# Side-chain substitutions in a minibinder against a DUF1232 domain-containing protein

A helical surface that mixes hydrocarbon with charged groups poses a double problem: a binder must cover the nonpolar side chains without cutting the polar ones off from water or a bonding partner. The target here, a DUF1232 domain-containing protein from the FCB group of bacteria, presents such a site to a 70-residue minibinder.

Target sequence: MRRSGSTMRRRLVRIFDRGRETIDQEGIRSALHRAGRTIGELERKGIPDVLRKIWEDVRDMYALLRDSLAGRYSVPFRTIAAIAVTLLYLANPLDLIPDFIPGVGYIDDVFIVTLCLRFIATDLQAYRRWRSKQEGAEGS

Starting binder sequence: SKEDMKELKKLVKEGDVEKLLKFVNRLIKKKEGSKIAKIVKSIVKSFVRKVDDKEDTFIFLTFAAAALIQ

The predicted pose of the binder on its target:
């Protein structure tokens, strides 16, 4: 049985579960909204070269989160949470615009996004296949 | 901060998920009132309740700490 994991989870909840429970769906939707603004800004201003290699991955993470929240596609919560927090990380400098465009900040962003991509790799690959079929089937 | 990033790197090396969660909690309190901290707190709370995998939780908490340090 999963006794070790269950005991660890109860300890973690006790450590962290202070005060009133906050609805995680609202936080995740806020992460999506903030990410959409960041992506839109960078696409209008021009995507820095350091981010070009991973930009499609960032957009796919955004699209996966959006499709998941809309009920069009289902992934485990661990994947939703990882994408939401990673997109919040990317969007955080936008609340302090314009001071966060230097390449140094983007080096840190590439690392975090790459770590997230490894974490969600199986789900992202399946999502890309699903989306490709949707686009091919939209011959309406 | 640089001091917070140094502690994060140390905690990641140690691999102790309870210590890392306590660190995340301290970062949330340090940034009390921040919109980002409120959102991250909500997601972390749900993650520790819903995900029963020690390694997944540890990796996620690393993301959460990074988001809070920025």
């Amino acid at each position: 049985m999963r006794r070790s994991g269950s005991t660890m989870r109860r300890r973690l909840v006790r450590i962290f579960d202070r005060g009133r429970e906050t609805i995680d769906q609202e936080g995740i939707r806020s992460a999506l909204h903030r990410a959409g603004r960041t992506i839109g800004e960078l696409e209008r201003k021009g995507i820095p070269d350091v981010l070009r290699k991973i930009w499609e991955d960032v957009r796919d993470m955004y699209a996966l989160l959006r499709d998941s929240l809309a009920g069009r596609y289902s992934v485990p919560f661990r994947t939703i949470a990882a994408i939401a927090v990673t997109l919040l990380y990317l969007a955080n400098p936008l609340d302090l615009i314009p001071d966060f465009i230097p390449g140094v900040g983007y080096i840190d962003d590439v690392f975090i996004v790459t770590l997230c991509l490894r974490f969600i790799a199986t789900d992202l690959q399946a999502y890309r296949r699903w989306r490709s079929k949707q686009e091919g089937a939209e011959g309406s | 901060s640089k001091e917070d990033m140094k502690e994060l790197k140390k905690l990641v090396k140690e691999g102790d998920v309870e210590k890392l969660l306590k660190f995340v909690n301290r970062l949330i309190k340090k940034k009390e009132g921040s919109k980002i901290a409120k959102i991250v707190k909500s997601i972390v709370k749900s993650f520790v309740r819903k995900v029963d995998d020690k390694e997944d939780t540890f990796i996620f908490l690393t993301f959460a700490a990074a988001a809070l340090i920025q």

All structures and binding effects described here, however plausible, are computed rather than measured. Each variant carries substitutions in the binder and is compared with the current lead from which it is made, initially the starting design.

## V51T

In the V51T variant, predicted recognition of the target is poorer than in the starting design. Val51, in a binder loop, rests against target Arg78, whereas threonine leaves that residue and only grazes target Arg9. Replacing a methyl group with a hydroxyl may weaken packing on the arginine's hydrocarbon stem, although several contacts also shift elsewhere.

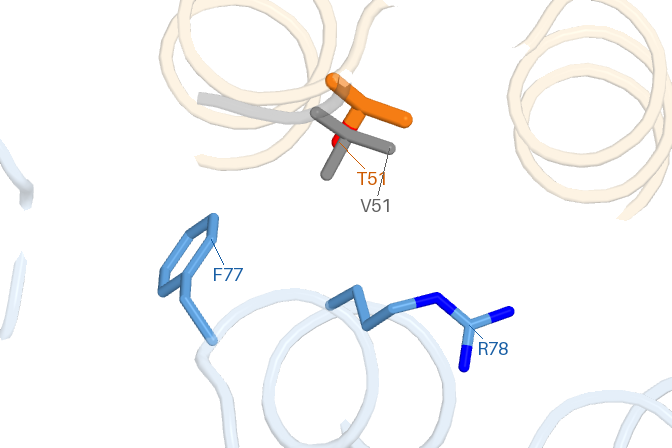
V51T near target Phe77 and Arg78, with the old side chain in gray, the new one in orange and target residues in blue. In every panel, a dashed line is a polar contact in that particular model; only those that persist from model to model count as bonds in the text.

## I36T

With I36T, the design likely ranks above the current lead as a binder. Ile36, in the binder's third helix, simply lies against target Arg34, while threonine forms a hydrogen bond with it. A small polar side chain appears to suit this charged neighbor, and the variant becomes the current lead.

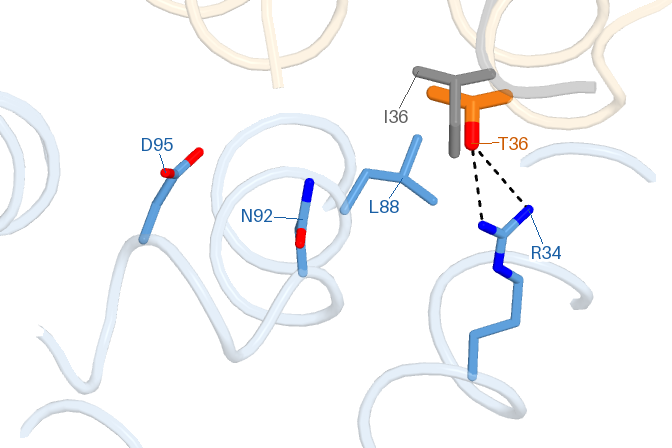
I36T with target Arg34, Leu88, Asn92 and Asp95.

## V51T with Thr36

After V51T, modelled binding deteriorates relative to the current lead. Threonine again exchanges packing on target Arg78 for a glancing contact with Arg9. No other contacts change this time, which strengthens the case for a local cause, and valine stays.

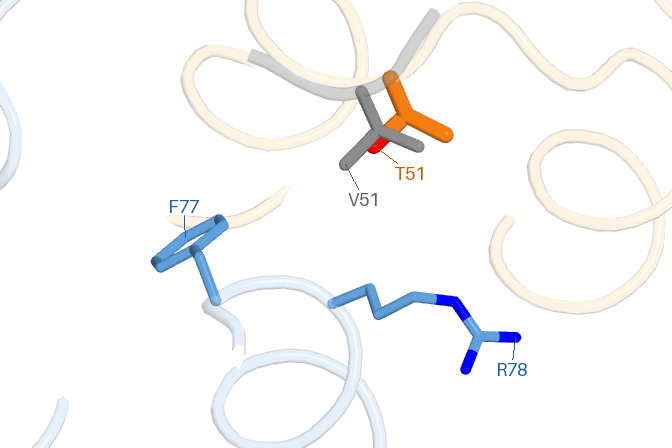
V51T with target Phe77 and Arg78.

## F60H

F60H sends predicted binding sharply down. Phe60, in the binder's fourth helix, covers target Ala81, Ala82 and Val85, whose side chains offer no hydrogen-bonding partner. A polar imidazole is probably costly to bury there, but the variant cannot be placed reliably on the target, so its contacts are unknown.

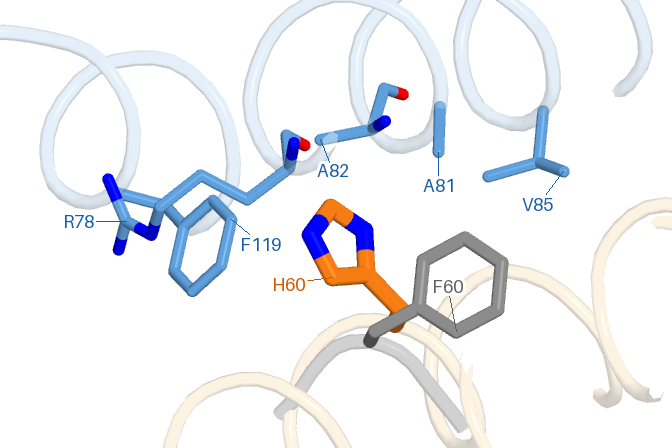
F60H laid onto the earlier design's pose, with target Arg78, Ala81, Ala82, Val85 and Phe119.

## I39L

The computed effect of I39L on binding is unfavorable. From the binder's third helix, both isomers reach target Gly27, Ser30 and Leu88. The contacts therefore do not explain the loss, though the position of the side-chain branch may matter.

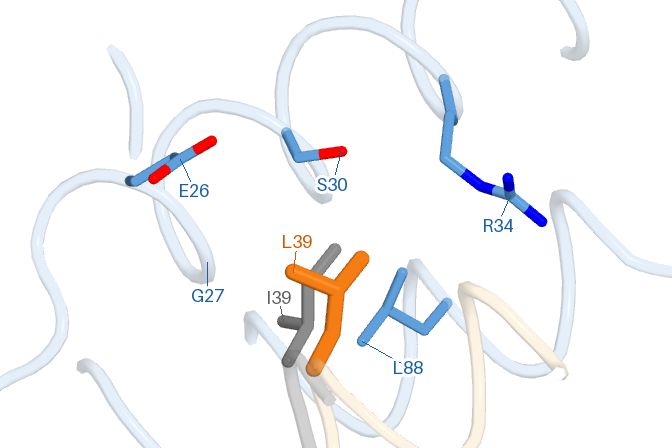
I39L with target Glu26, Gly27, Ser30, Arg34 and Leu88.

## I39W

In the I39W variant, recognition of the target is predicted to be far poorer than in the current lead, and no dependable model of the complex emerges. The space that isoleucine fills beside target Gly27 and Leu88 is plausibly too tight for an indole. Together with the leucine result, this suggests that shape matters beyond hydrophobicity, and the binder keeps Ile39.

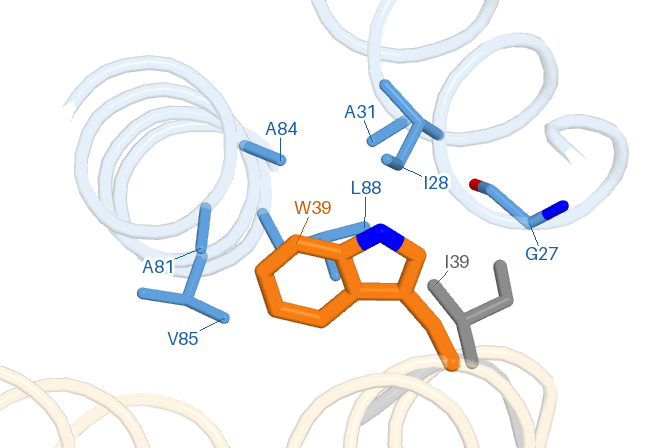
I39W laid onto the earlier design's pose, with target Gly27, Ile28, Ala31, Ala81, Ala84, Val85 and Leu88.

## V48L

With V48L, the binder is expected to outrank the current lead. Val48, in its third helix, touches only target Leu12, while the longer leucine also reaches Phe16. Elsewhere, binder Met5 gains contact with target Asp108, and binder Thr62 with target Leu115. The benefit may thus reflect both local packing and a small change in seating. Leu48 is carried forward.

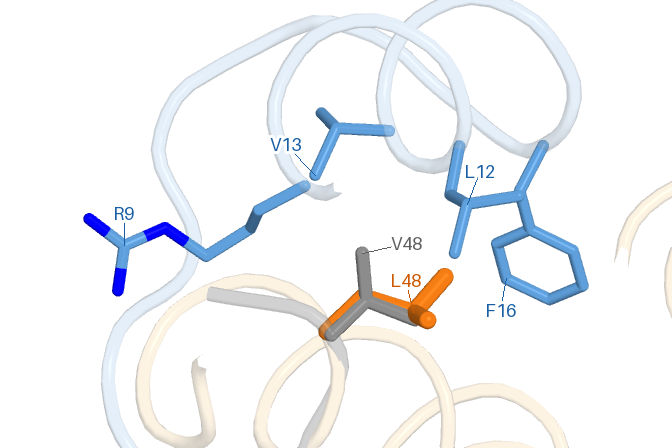
V48L with target Arg9, Leu12, Val13 and Phe16.

## V51T with Thr36 and Leu48

Predicted binding deteriorates after V51T on this background. Threonine once more gives up target Arg78 and merely brushes Arg9. A new contact between binder Arg49 and target Glu21 apparently fails to compensate.

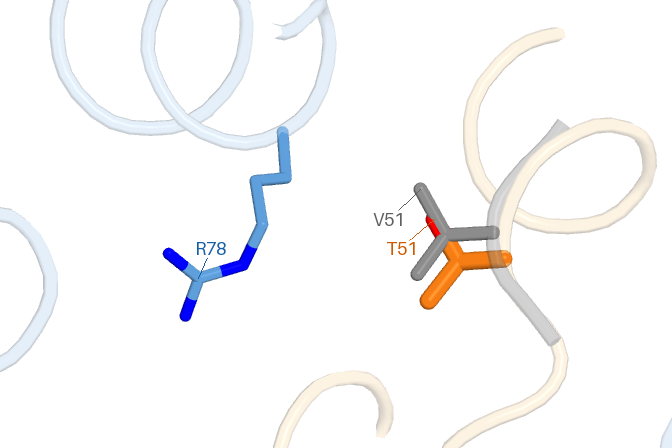
V51T with target Arg78.

## L21W

L21W brings computed binding down against the current lead. Leu21, in the binder's second helix, nestles among target Leu12, Ile15 and Phe16, but tryptophan holds no lasting contact. Binder Lys45, Arg49 and Thr62 also lose packing contacts, suggesting that the bulky ring disturbs the wider fit.

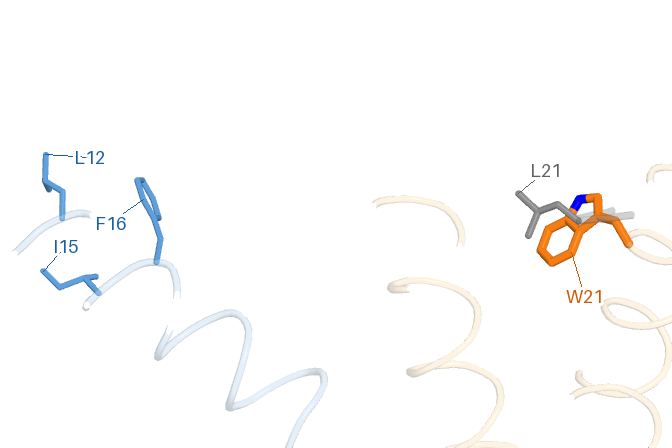
L21W with target Leu12, Ile15 and Phe16.

## E18Q/L21I/S42N

E18Q/L21I/S42N has essentially no effect on predicted binding. In the second helix, Gln18 loses glutamate's salt bridge to target Arg11 and its packing on Ile15, while Ile21 disengages from target Leu12, Ile15 and Phe16. Position 42, in the third helix, skims target Asp24 before and after. The second helix's contacts therefore seem dispensable, which implies that Trp21 costs more than its own lost packing. The current lead stands.

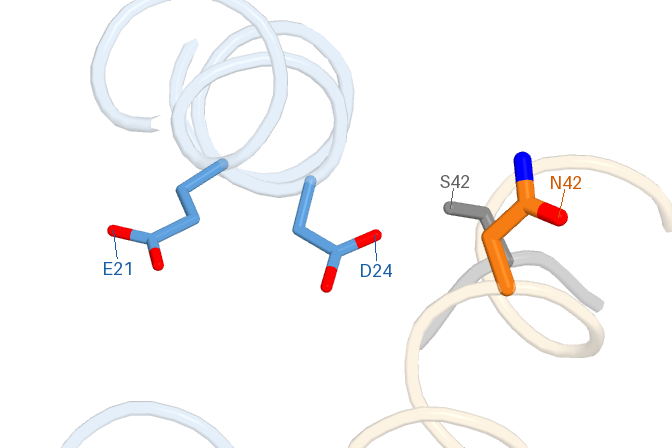
S42N with target Glu21 and Asp24.

## E18D/N25Q/F63M

In the E18D/N25Q/F63M variant, modelled recognition improves over the current lead. In the second helix, position 18 releases target Arg11 and Ile15, and position 25 releases target Phe16. In the fourth, Met63 retains phenylalanine's contacts with target Ala82, Leu115, Cys116 and Phe119, but not Val85.

Flexible methionine may settle more easily into this nonpolar patch. However, lost contacts alone do not explain a gain, and no single substitution can be credited. All three pass into the current lead.

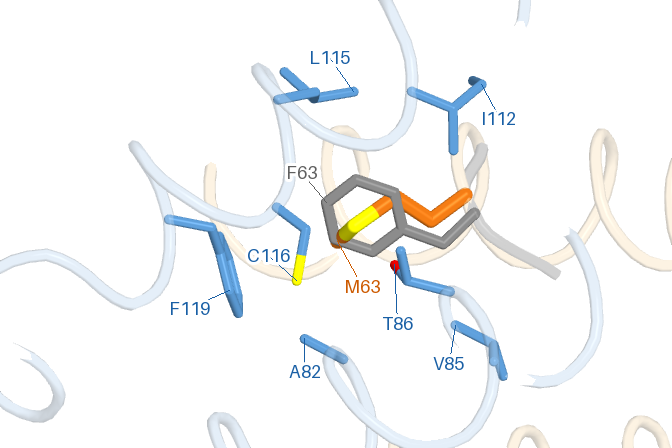
F63M with target Ala82, Val85, Thr86, Ile112, Leu115, Cys116 and Phe119.

## K13E

With K13E, the binder is predicted to rank alongside the current lead. Neither side chain at this first-helix position engages the target persistently, which probably explains why charge reversal is tolerated. The substitution is not kept.

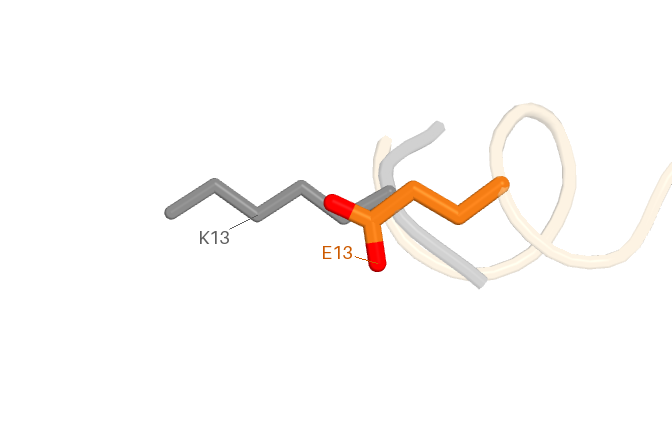
K13E, with no target residue near enough to be drawn.

## V12I/K38R/T62I

Expected binding remains comparable after V12I/K38R/T62I. Binder positions 12 and 38, in the first and third helices, have no stable target partner in either form. In the fourth helix, Ile62 meets target Leu115 just as threonine does, so the added hydrocarbon finds no new partner. None of the three is adopted.

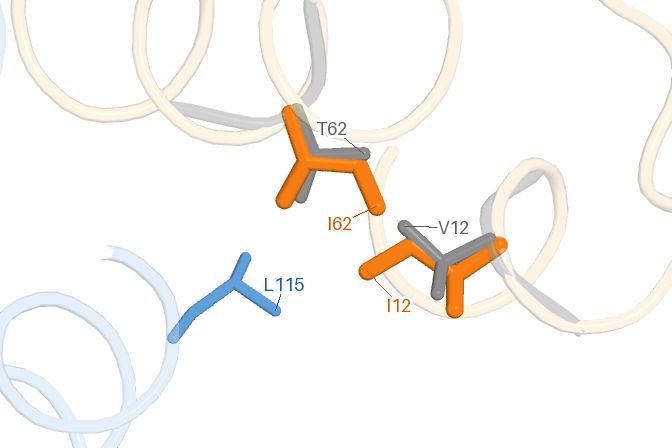
T62I and V12I with target Leu115, the old binder laid onto the new pose.

## K13E/S46G/V51T

K13E/S46G/V51T leaves predicted binding level with the current lead. Binder Glu13 stays out of contact. Gly46, in the third helix, forfeits serine's hydrogen bond to target Asp24 and most of its contact with Phe77. Thr51 keeps only a light touch on target Arg78, and binder Phe47 parts from target Ala81. The contacts do not explain why these losses are tolerated; the cost of Thr51 may depend on the surrounding sequence. The current lead is unchanged.

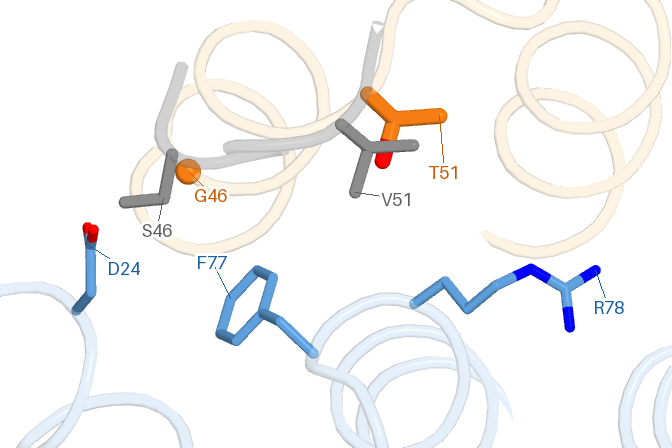
S46G and V51T with target Asp24, Phe77 and Arg78.

## V12I

V12I alone has no appreciable effect on computed binding. Valine has no regular target contact, and the extra carbon of isoleucine only just reaches target Phe111, presumably burying too little surface to matter. Valine is retained.

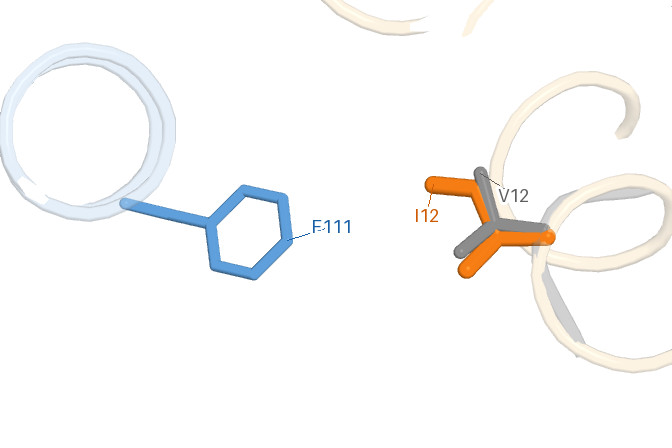
V12I with target Phe111, the old binder laid onto the new pose.

## F60N

In the F60N variant, predicted recognition is far poorer than in the current lead. The ring covering target Ala81, Ala82 and Val85 gives way to a small amide, and the binder's placement becomes uncertain. As with histidine, the likely cause is a polar group facing a patch that favors broad nonpolar cover.

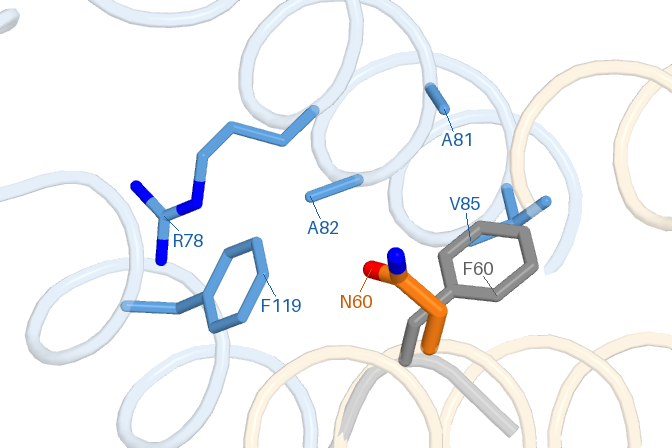
F60N laid onto the earlier design's pose, with target Arg78, Ala81, Ala82, Val85 and Phe119.

## K50Q

With K50Q, the binder likely ranks alongside the current lead. Both side chains lean on target Phe77 from the end of the third helix, suggesting that this contact does not need a positive charge. Lysine remains.

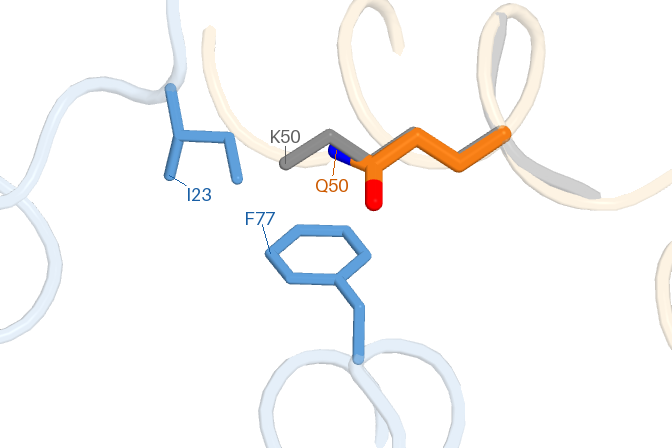
K50Q with target Ile23 and Phe77, the old binder laid onto the new pose.

## K9R/V51P/A64V

Modelled binding deteriorates greatly after K9R/V51P/A64V. In the binder's first helix, Arg9 preserves the salt bridge to target Asp108, and in the fourth, Val64 packs against target Val85, which alanine hardly reaches. Pro51 loses target Arg78, while binder Phe47 and Lys50 lose target Ala81 and Phe77, respectively. Proline may distort the loop, or Val64 may crowd the interface, but these effects cannot be separated. The variant is set aside.

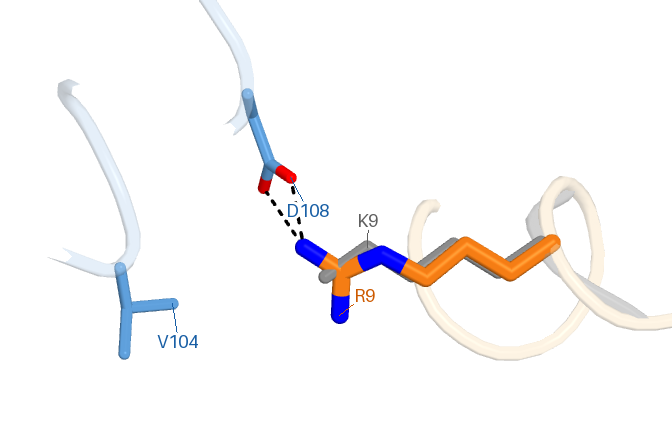
K9R with target Val104 and Asp108.

## The I36T/V48L/E18D/N25Q/F63M design

The best design overall carries these five substitutions and is predicted to bind far better than the start, with a confidently modelled interface.

Final binder sequence: SKEDMKELKKLVKEGDVDKLLKFVQRLIKKKEGSKTAKIVKSIVKSFLRKVDDKEDTFIFLTMAAAALIQ

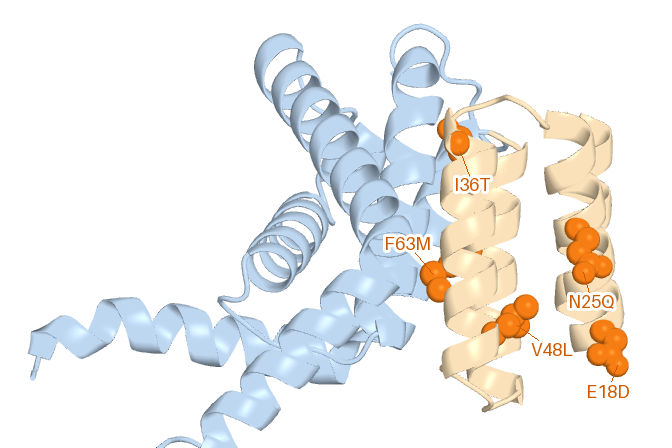
The final complex, with the target in pale blue, the binder in pale orange and side chains that differ from the start as orange spheres.

The predictions favor a nonpolar face built from the binder's third and fourth helices. Ile39 fits against target Gly27 and Leu88, and is preferred to leucine or tryptophan. Phe60 covers target Ala81, Ala82 and Val85, and Met63, introduced only in combination, lies against target Ala82, Leu115, Cys116 and Phe119. Binder Ile43, Phe47, Ile59, Ala66 and Ala67 extend this face, though their alternatives are untested. Leucine is favored over valine at position 48, even though its contacts with the target's N-terminal segment are not evident in the final model.

Around this face, the target's arginines appear to want different partners: a hydrogen-bonding threonine at binder position 36 for Arg34, and a nonpolar valine at position 51 for Arg78. Salt bridges join binder Asp56 to target Arg78 and binder Lys9 to target Asp108, while binder positions 12, 13 and 50 tolerate the changes tried. The predictions argue against polar replacements for Phe60, a differently branched or bulkier residue at 39, tryptophan at 21 and, in most backgrounds, threonine at 51, as well as the combination containing Pro51 and Val64.